Side-chain recognition between a nanobody and a fungal N-acetyltransferase domain

A surface that mixes aliphatic side chains, carboxylates and exposed backbone poses a problem of matching: a partner must cover the hydrocarbon without stranding polar groups away from water. Such a site lies near the amino terminus of an N-acetyltransferase domain-containing protein from Mucoromycotina. Every structure here, and every gain, loss or tie, is a computed estimate rather than a measurement.

Target: MPVKIIQLPSNSDTPIEDHVFKGIANLLPQLSQSAPPLTKDRLQSVLASPLTVVLVAIDDHAEIVGMLTLACFDAVTGRRAHIEDVVVDDKCRGQGAGKLLLLEAIQIAQHKLHAATIDLTSRPEREAANRLYQKVGFVQRQTNVYRYAE

Starting nanobody: QVQLVESGGGLVQAGGSLRLSCAASGSISSIKTMGWYRQAPGKERELVAAILLQDVTVYADSVKGRFTISRDNAKNTVYLQMNSLKPEDTAVYYCNFSRNILPPSPDDPNNYWGKGTPVTVSS

Structure prediction before any mutation:
Amino acid sequence: MPVKIIQLPSNSDTPIEDHVFKGIANLLPQLSQSAPPLTKDRLQSVLASPLTVVLVAIDDHAEIVGMLTLACFDAVTGRRAHIEDVVVDDKCRGQGAGKLLLLEAIQIAQHKLHAATIDLTSRPEREAANRLYQKVGFVQRQTNVYRYAE
Amino acid sequence: QVQLVESGGGLVQAGGSLRLSCAASGSISSIKTMGWYRQAPGKERELVAAILLQDVTVYADSVKGRFTISRDNAKNTVYLQMNSLKPEDTAVYYCNFSRNILPPSPDDPNNYWGKGTPVTVSS
């Protein structure tokens, strides 16, 4: 059975349920080993943020097996969308969940949020992910990314 | 609050069909999922089928291809069409409406439950 993509609600009259939180928290070490542990408060803050969308991929048993964050912001030059936190559970690789997450994010960015551009960044050594991004329609740019350091 | 009224259970021979209905009333605006659980004697309540956000449906492996969950939003009603029934499907079937995004454990306080409708499948 193929995975399904669900957009998490941005505002809710209920707190983030444990099943959703634990599903996302379990994925994050596969994305970054140095990131701080996720808290329910941070996840709720992300979901409440304007122009931020979190997508999850779920399997036949309603377990979270992938995720993606879509973050938009308005600049004087137009609305920009950025894709972050793309991760699929190692146990579910090869089922197309990454492609489905990206395609849904692109649809939301273009047709619901009306972003003028959609960008992501990716480390050069993530060869399989980089092939996927190009297959989905991303083109590598030649530009510098600078991080502020004290 | 949410009140749930189930109907459509009963006794049926193996290979037969039943259609369960669950009508909801009350404050349903915060409901995100709806579905059916069942509990056989001496067993824990288990998920049978659910409708999640964006009309995503999930089914227990034991019922895939035989059961179909659907809803009628105008009537605030969820249905379970049960075909090709087997004696192993014998249980009390409970309607569930939930504020949770994913099917929760039965104990979760975000759940609303019907009183249950018995289904008996004779061989």
């Amino acid at each position: 059975m193929p995975v399904k993509i669900i957009q998490l609600p941005s505002n809710s009259d209920t707190p983030i349920e444990d099943h959703v939180f634990k599903g996302i928290a379990n994925l994050l070490p596969q994305l970054s080993q140095s990131a701080p542990p996720l808290t329910k408060d941070r996840l709720q803050s992300v979901l409440a943020s304007p122009l931020t969308v979190v997508l999850v991929a779920i399997d036949d048993h309603a377990e979270i097996v992938g995720m993606l964050t879509l973050a938009c912001f308005d600049a004087v030059t137009g609305r920009r969308a950025h894709i972050e936190d793309v991760v699929v559970d190692d146990k579910c690789r090869g089922q197309g969940a990454g492609k489905l997450l990206l395609l849904e994010a692109i649809q939301i960015a273009q047709h619901k949020l009306h972003a003028a551009t959609i960008d992501l960044t990716s480390r050069p050594e993530r060869e399989a992910a980089n092939r996927l991004y190009q297959k989905v329609g991303f083109v590598q740019r030649q530009t510098n990314v600078y991080r502020y350091a004290e | 609050q949410v009140q749930l009224v189930e109907s459509g259970g009963g006794l049926v021979q193996a290979g037969g069909s039943l259609r369960l209905s669950c009508a909801a009333s009350g404050s349903i605006s915060s409901i995100k999922t709806m579905g059916w659980y069942r509990q056989a004697p001496g067993k824990e309540r288990e998920l049978v089928a659910a409708i999640l956000l964006q009309d995503v449906t999930v089914y227990a492996d034991s019922v895939k291809g035989r059961f179909t969950i659907s809803r009628d939003n105008a009537k605030n009603t969820v249905y379970l069409q049960m075909n090709s029934l087997k004696p192993e499907d014998t249980a009390v079937y409970y309607c569930n409406f939930s504020r949770n995004i994913l099917p929760p454990s039965p104990d979760d306080p975000n759940n609303y439950w019907g009183k249950g409708t018995p289904v008996t499948v004779s061989s």

Numbering runs sequentially along each chain, without an antibody scheme. Substitutions are always in the binder, and each mutant is built from and compared with the incumbent, the best design so far.

The first substitution, p.Tyr59Ile, replaces a CDR2 ring that only grazes target Asp60. Modelled in complex, the mutant seems a weaker binder. Ile59 grazes the same residue, binder Asp61 approaches that like charge, and binder Gln54 loses its hydrogen bond to the target Ile5 backbone. These shifts do not clearly explain the decline.

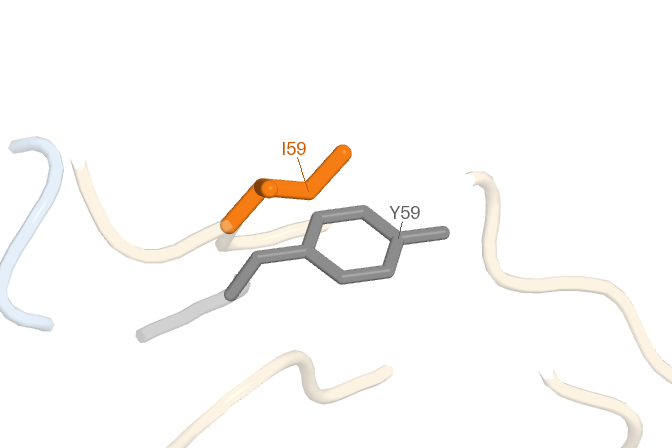
The p.Tyr59Ile site, with the old side chain gray and the new one orange; target residues, blue in close-ups, are too distant to appear here. Here and below, any dashes link polar atoms that lie close in one sampled model; the text goes by what most predictions agree on, which may be fewer bonds.

In p.Val58Arg with p.Ile101His, the CDR2 valine rests on target Ala62, while the CDR3 isoleucine contacts target Leu8, Pro9, Glu17 and Val20. The predicted result is a major setback. No reliable pose emerges; polar groups may suit these largely nonpolar contacts poorly.

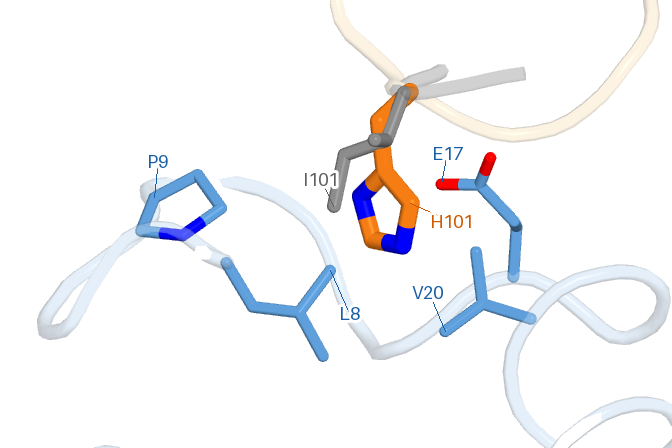
The p.Ile101His substitution, overlaid on the earlier pose, beside target Leu8, Pro9, Glu17 and Val20.

The p.Leu53Ile substitution reshapes a CDR2 side chain lying against target Ile6 and Pro9. The binder's computed hold is about unchanged. Amid some rearrangement elsewhere, isoleucine keeps both contacts, suggesting that either isomer can cover this patch.

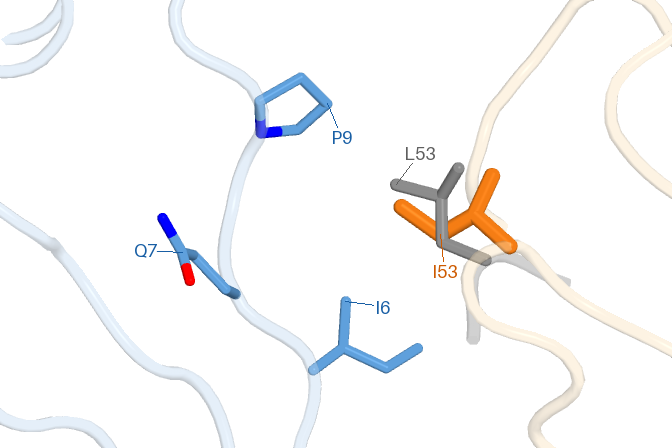
The p.Leu53Ile substitution with target Ile6, Gln7 and Pro9.

The pair p.Ser30Glu and p.Gln54Tyr alters a CDR1 serine with no steady partner and a glutamine hydrogen-bonded to the backbone of target Ile5 and Gln7. It is expected to lower affinity sharply. The complex cannot be modelled confidently; losing the amide is a plausible cause, though the added charge may contribute.

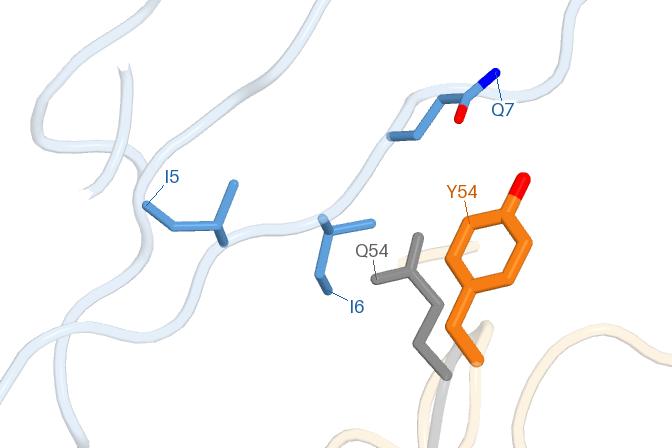
The p.Gln54Tyr substitution with target Ile5, Ile6 and Gln7.

In p.Lys32Asn with p.Asn100Leu, the CDR1 lysine touches target Pro9 and hydrogen-bonds to Ser12, and the CDR3 asparagine lies against target Glu17. The pair spares predicted affinity. Asn32 merely brushes target Thr14, while Leu100 still meets Glu17. Neither original side chain appears essential, unless opposing effects cancel.

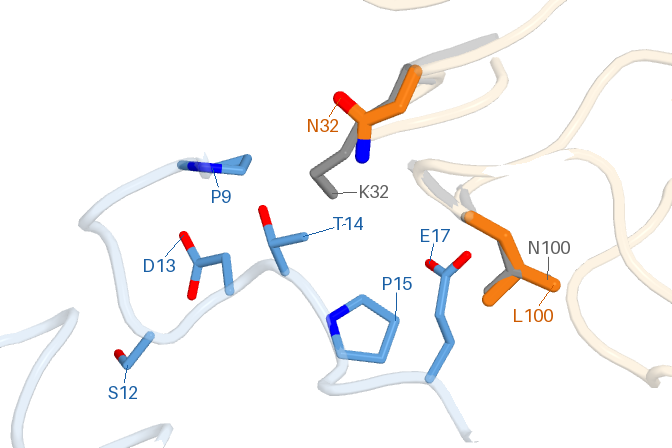
The p.Lys32Asn and p.Asn100Leu substitutions near target Pro9, Ser12, Thr14 and Glu17.

Next, p.Leu52Phe and p.Leu53Glu replace two leucines that share target Ile6. The modelled mutant seems a far weaker binder, and its placement is uncertain. The ring may crowd the patch, or the carboxylate may pay for shedding water against hydrocarbon.

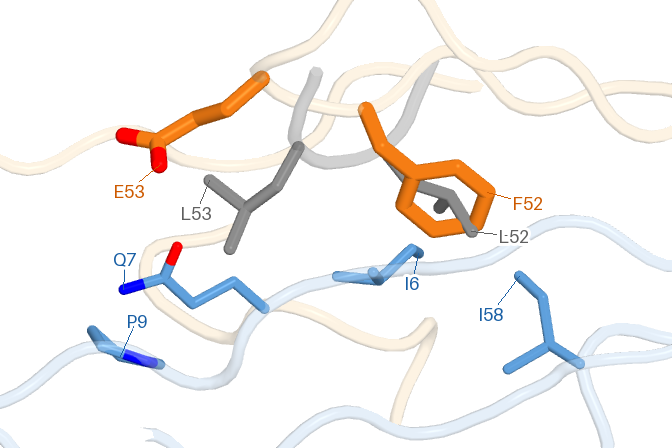
The p.Leu52Phe and p.Leu53Glu substitutions with target Ile6, Gln7, Pro9 and Ile58.

The pair p.Lys32Tyr and p.Thr57Gln changes the lysine at target Pro9 and Ser12, and a CDR2 threonine without lasting contacts. The prediction is an improvement, and this mutant becomes the incumbent. Tyr32 lies against Pro9 without the Ser12 bond, while Gln57 finds no steady partner. Aromatic rings often stack well on proline, but neither substitution is tested alone.

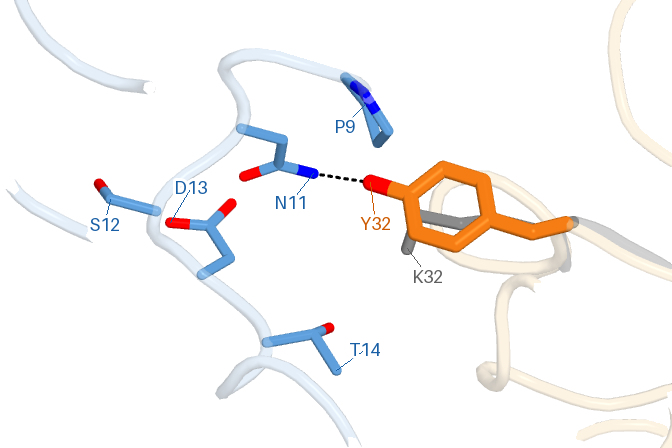
The p.Lys32Tyr substitution beside target Pro9 and Asn11 through Thr14.

In p.Gln54Thr with p.Val56Trp, the glutamine now touches target Ile6 and bonds to the Gln7 backbone, and the CDR2 valine contacts target Lys4 and Ile6. The computed hold is much weaker, with no dependable pose. Threonine may be too short for the bond, or tryptophan too large for its place.

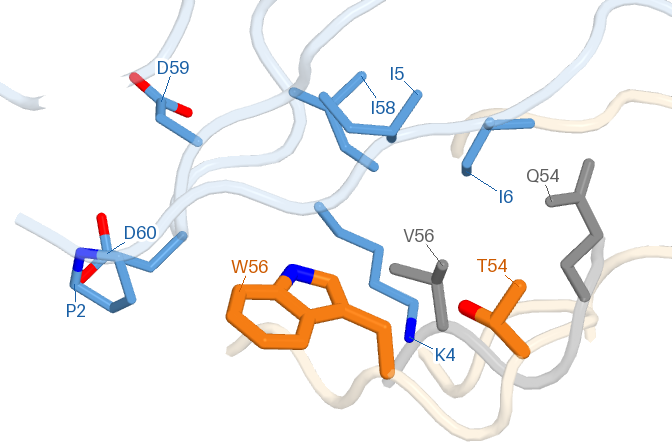
The p.Gln54Thr and p.Val56Trp substitutions near target Lys4, Ile5, Ile6 and Ile58.

The pair p.Thr33Asn and p.Val58Ile changes a CDR1 residue with no stable contact and the valine at target Ala62. It is expected to leave affinity intact. Asn33 stays unengaged, binder Ile58 meets target Asp60 instead, and binder Leu102 gains target Ile58. The exchange apparently brings no net benefit.

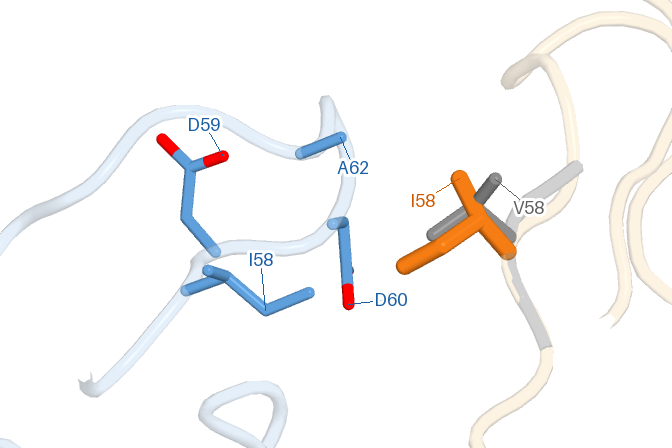
The p.Val58Ile substitution with target Ile58, Asp59, Asp60 and Ala62.

On its own, p.Gln54Arg replaces the amide bonded to the target Gln7 backbone. It severely compromises predicted affinity. Arginine forms a salt bridge with target Glu104 but gives up the backbone bond and the Ile6 contact. An ion pair, probably exposed to water, seems poor compensation for the glutamine's fit.

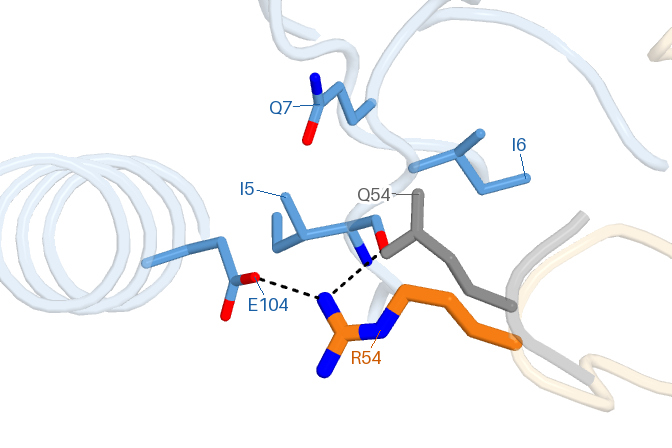
The p.Gln54Arg substitution with target Ile5, Ile6, Gln7 and Glu104.

In p.Leu53Ser with p.Val58Leu, the original residues cover target Ile6 and Pro9, and target Ala62, respectively. In the model, the mutant seems a much weaker binder. Leu58 reaches target Ile58 and Ala62, but Ser53 scarcely meets Ile6. Binder Tyr32 also leaves Pro9, and binder Leu102 loses its backbone bond to target Glu17. Uncovering the nonpolar patch is the likelier fault.

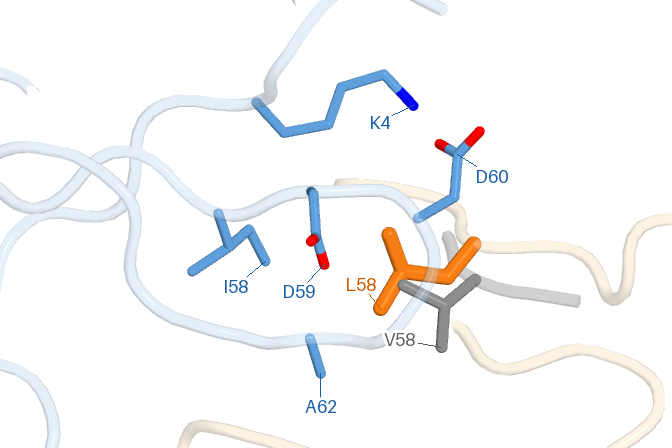
The p.Val58Leu substitution with target Lys4, Ile58, Asp59, Asp60 and Ala62.

The pair p.Thr33Asn and p.Pro109Lys alters CDR1 and CDR3 residues that both lack steady target contacts. The computed outcome is an improvement, giving a new incumbent. Neither new side chain engages the target. Instead, binder Ser30 hydrogen-bonds to target Asn11, the binder Pro103 backbone bonds to target His19, and binder Leu102 trades His19 for target Ile58. The effect may be indirect, through loop conformation.

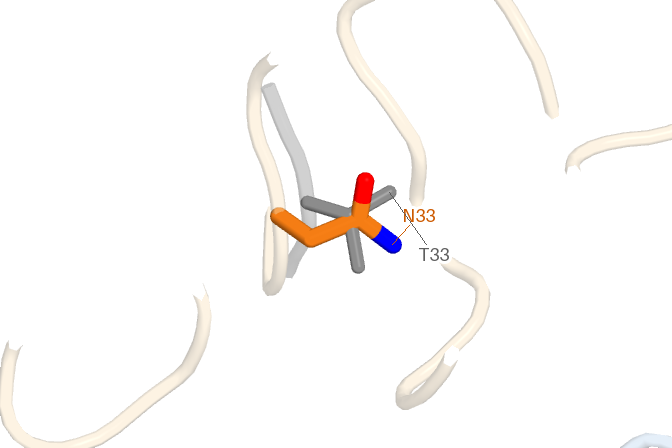
The p.Thr33Asn site, with no target residue near enough to draw.

In p.Tyr32Ile with p.Leu102Phe, the tyrosine covers target Pro9, while the CDR3 leucine sits among target Val20, Ile58 and Ile64 and bonds through its backbone to Glu17. The predicted hold is far weaker, and no convincing complex forms. Phenylalanine may overfill this aliphatic cluster, although losing the tyrosine could also matter.

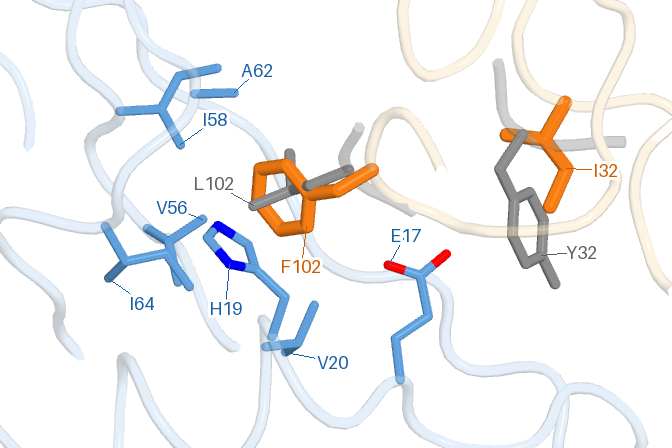
The p.Tyr32Ile and p.Leu102Phe mutant, with target residues including Glu17, Val20, Ile58 and Ile64.

The pair p.Gln54Phe and p.Tyr59Phe removes the amide bonded to the target Gln7 backbone and a hydroxyl from the ring skimming target Asp60. It is expected to lower affinity greatly. Phe59 still skims Asp60; Phe54 touches Gln7 but cannot supply the hydrogen bond. Every replacement of binder Gln54 accompanies a large decline, which points to that position.

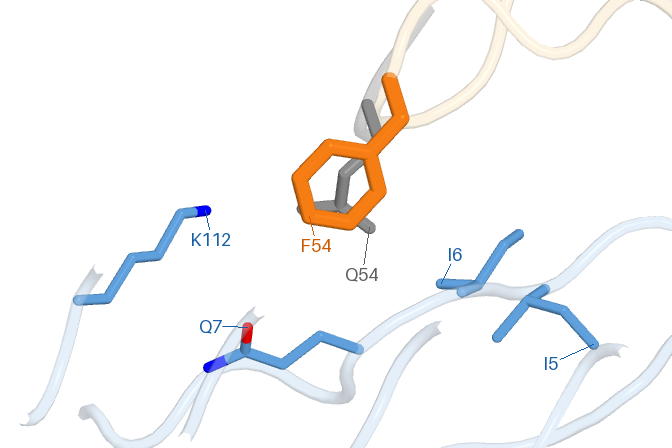
The p.Gln54Phe substitution with target Ile5, Ile6, Gln7 and Lys112.

The p.Pro104Tyr substitution replaces a CDR3 proline at the fringe of target His19. It leaves predicted affinity about where it was. Tyrosine contacts target His19, Ala62 and Glu63, and hydrogen-bonds to Glu63 and the His61 backbone. Binder Tyr32 gains a bond to target Ser12, but the bonds from binder Ser30 and Pro103 disappear, perhaps offsetting these additions.

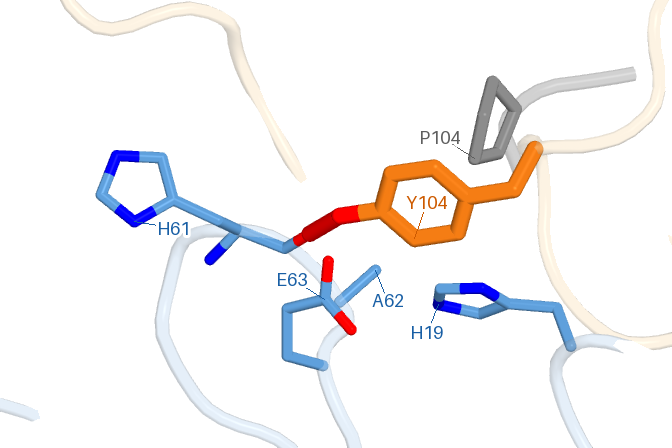
The p.Pro104Tyr substitution with target His19, His61, Ala62 and Glu63.

In p.Leu53Thr with p.Ile101Met, the leucine covers target Ile6 and Pro9, and the isoleucine covers target Leu8 and Pro9 while its backbone bonds to Glu17. The modelled mutant seems a far weaker binder. Methionine keeps those interactions and extends to target Val20 and Leu47, whereas threonine only brushes Ile6 and Gln7. As with serine, a small polar residue at binder position 53 is the probable liability.

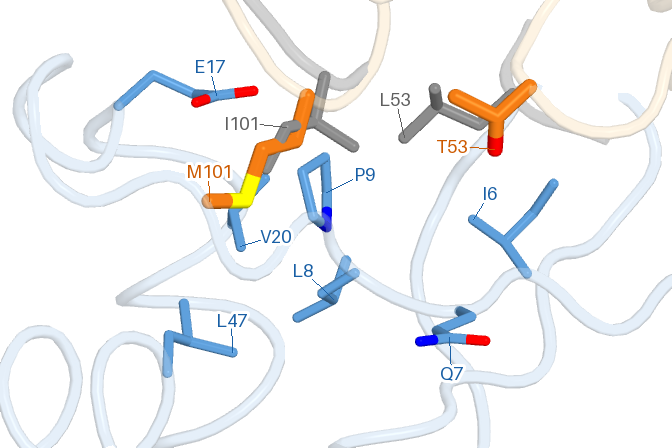
The p.Leu53Thr and p.Ile101Met substitutions near target Ile6, Leu8, Pro9, Glu17 and Val20.

Alone, p.Val58Leu lengthens a valine that now only grazes target Ile58 and Asp60. The prediction is an improvement, and the mutant becomes the incumbent. Leucine settles against both and against target Ala62; the binder Gln57 backbone bonds to target Lys4, while binder Asp61 loses its bond to target His61. Leucine's reach seems to fill space that valine and isoleucine do not, which further implicates Ser53 in the earlier pairing.

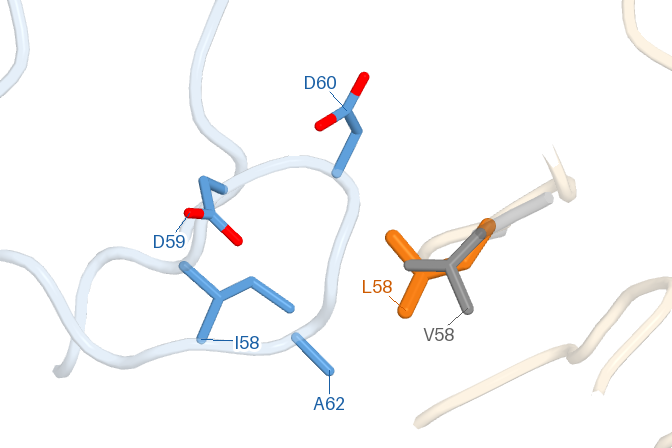
The p.Val58Leu substitution beside target Ile58, Asp59, Asp60 and Ala62.

The best design carries p.Lys32Tyr, p.Thr33Asn, p.Thr57Gln, p.Val58Leu and p.Pro109Lys. It is predicted to bind far better than the starting nanobody, with a confidently modelled interface.

Final nanobody: QVQLVESGGGLVQAGGSLRLSCAASGSISSIYNMGWYRQAPGKERELVAAILLQDVQLYADSVKGRFTISRDNAKNTVYLQMNSLKPEDTAVYYCNFSRNILPPSPDDKNNYWGKGTPVTVSS

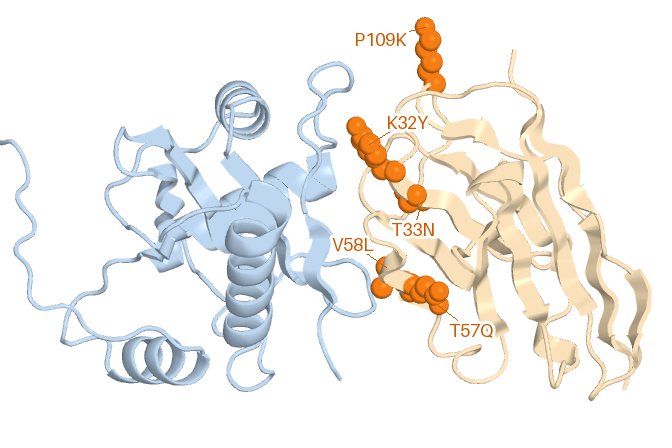
The final complex, with the target pale blue, the binder pale orange and the substituted side chains as orange spheres.

The predictions favor aliphatic cover anchored by hydrogen bonds involving the backbone. In CDR2, binder Leu52, Leu53 and Val56 surround target Ile6, with isoleucine acceptable at 53. Binder Gln54 supplies an amide for the target Gln7 backbone, and leucine is preferred at binder position 58, against target Ile58 and Ala62. In CDR3, binder Ile101 covers target Leu8 and Pro9, binder Leu102 meets target Val20, Ile58 and Ile64, and both bond through their backbones to target Glu17. Binder Tyr32 on target Pro9 and a salt bridge from binder Lys64 to target Asp60 complete the arrangement.

The predictions argue against replacing binder Gln54, putting isoleucine at 59, or making 53 polar. Aromatic bulk at 52, 56 or 102 and polar or charged groups at 58 or 101 are also suspect, though that evidence comes only from paired substitutions.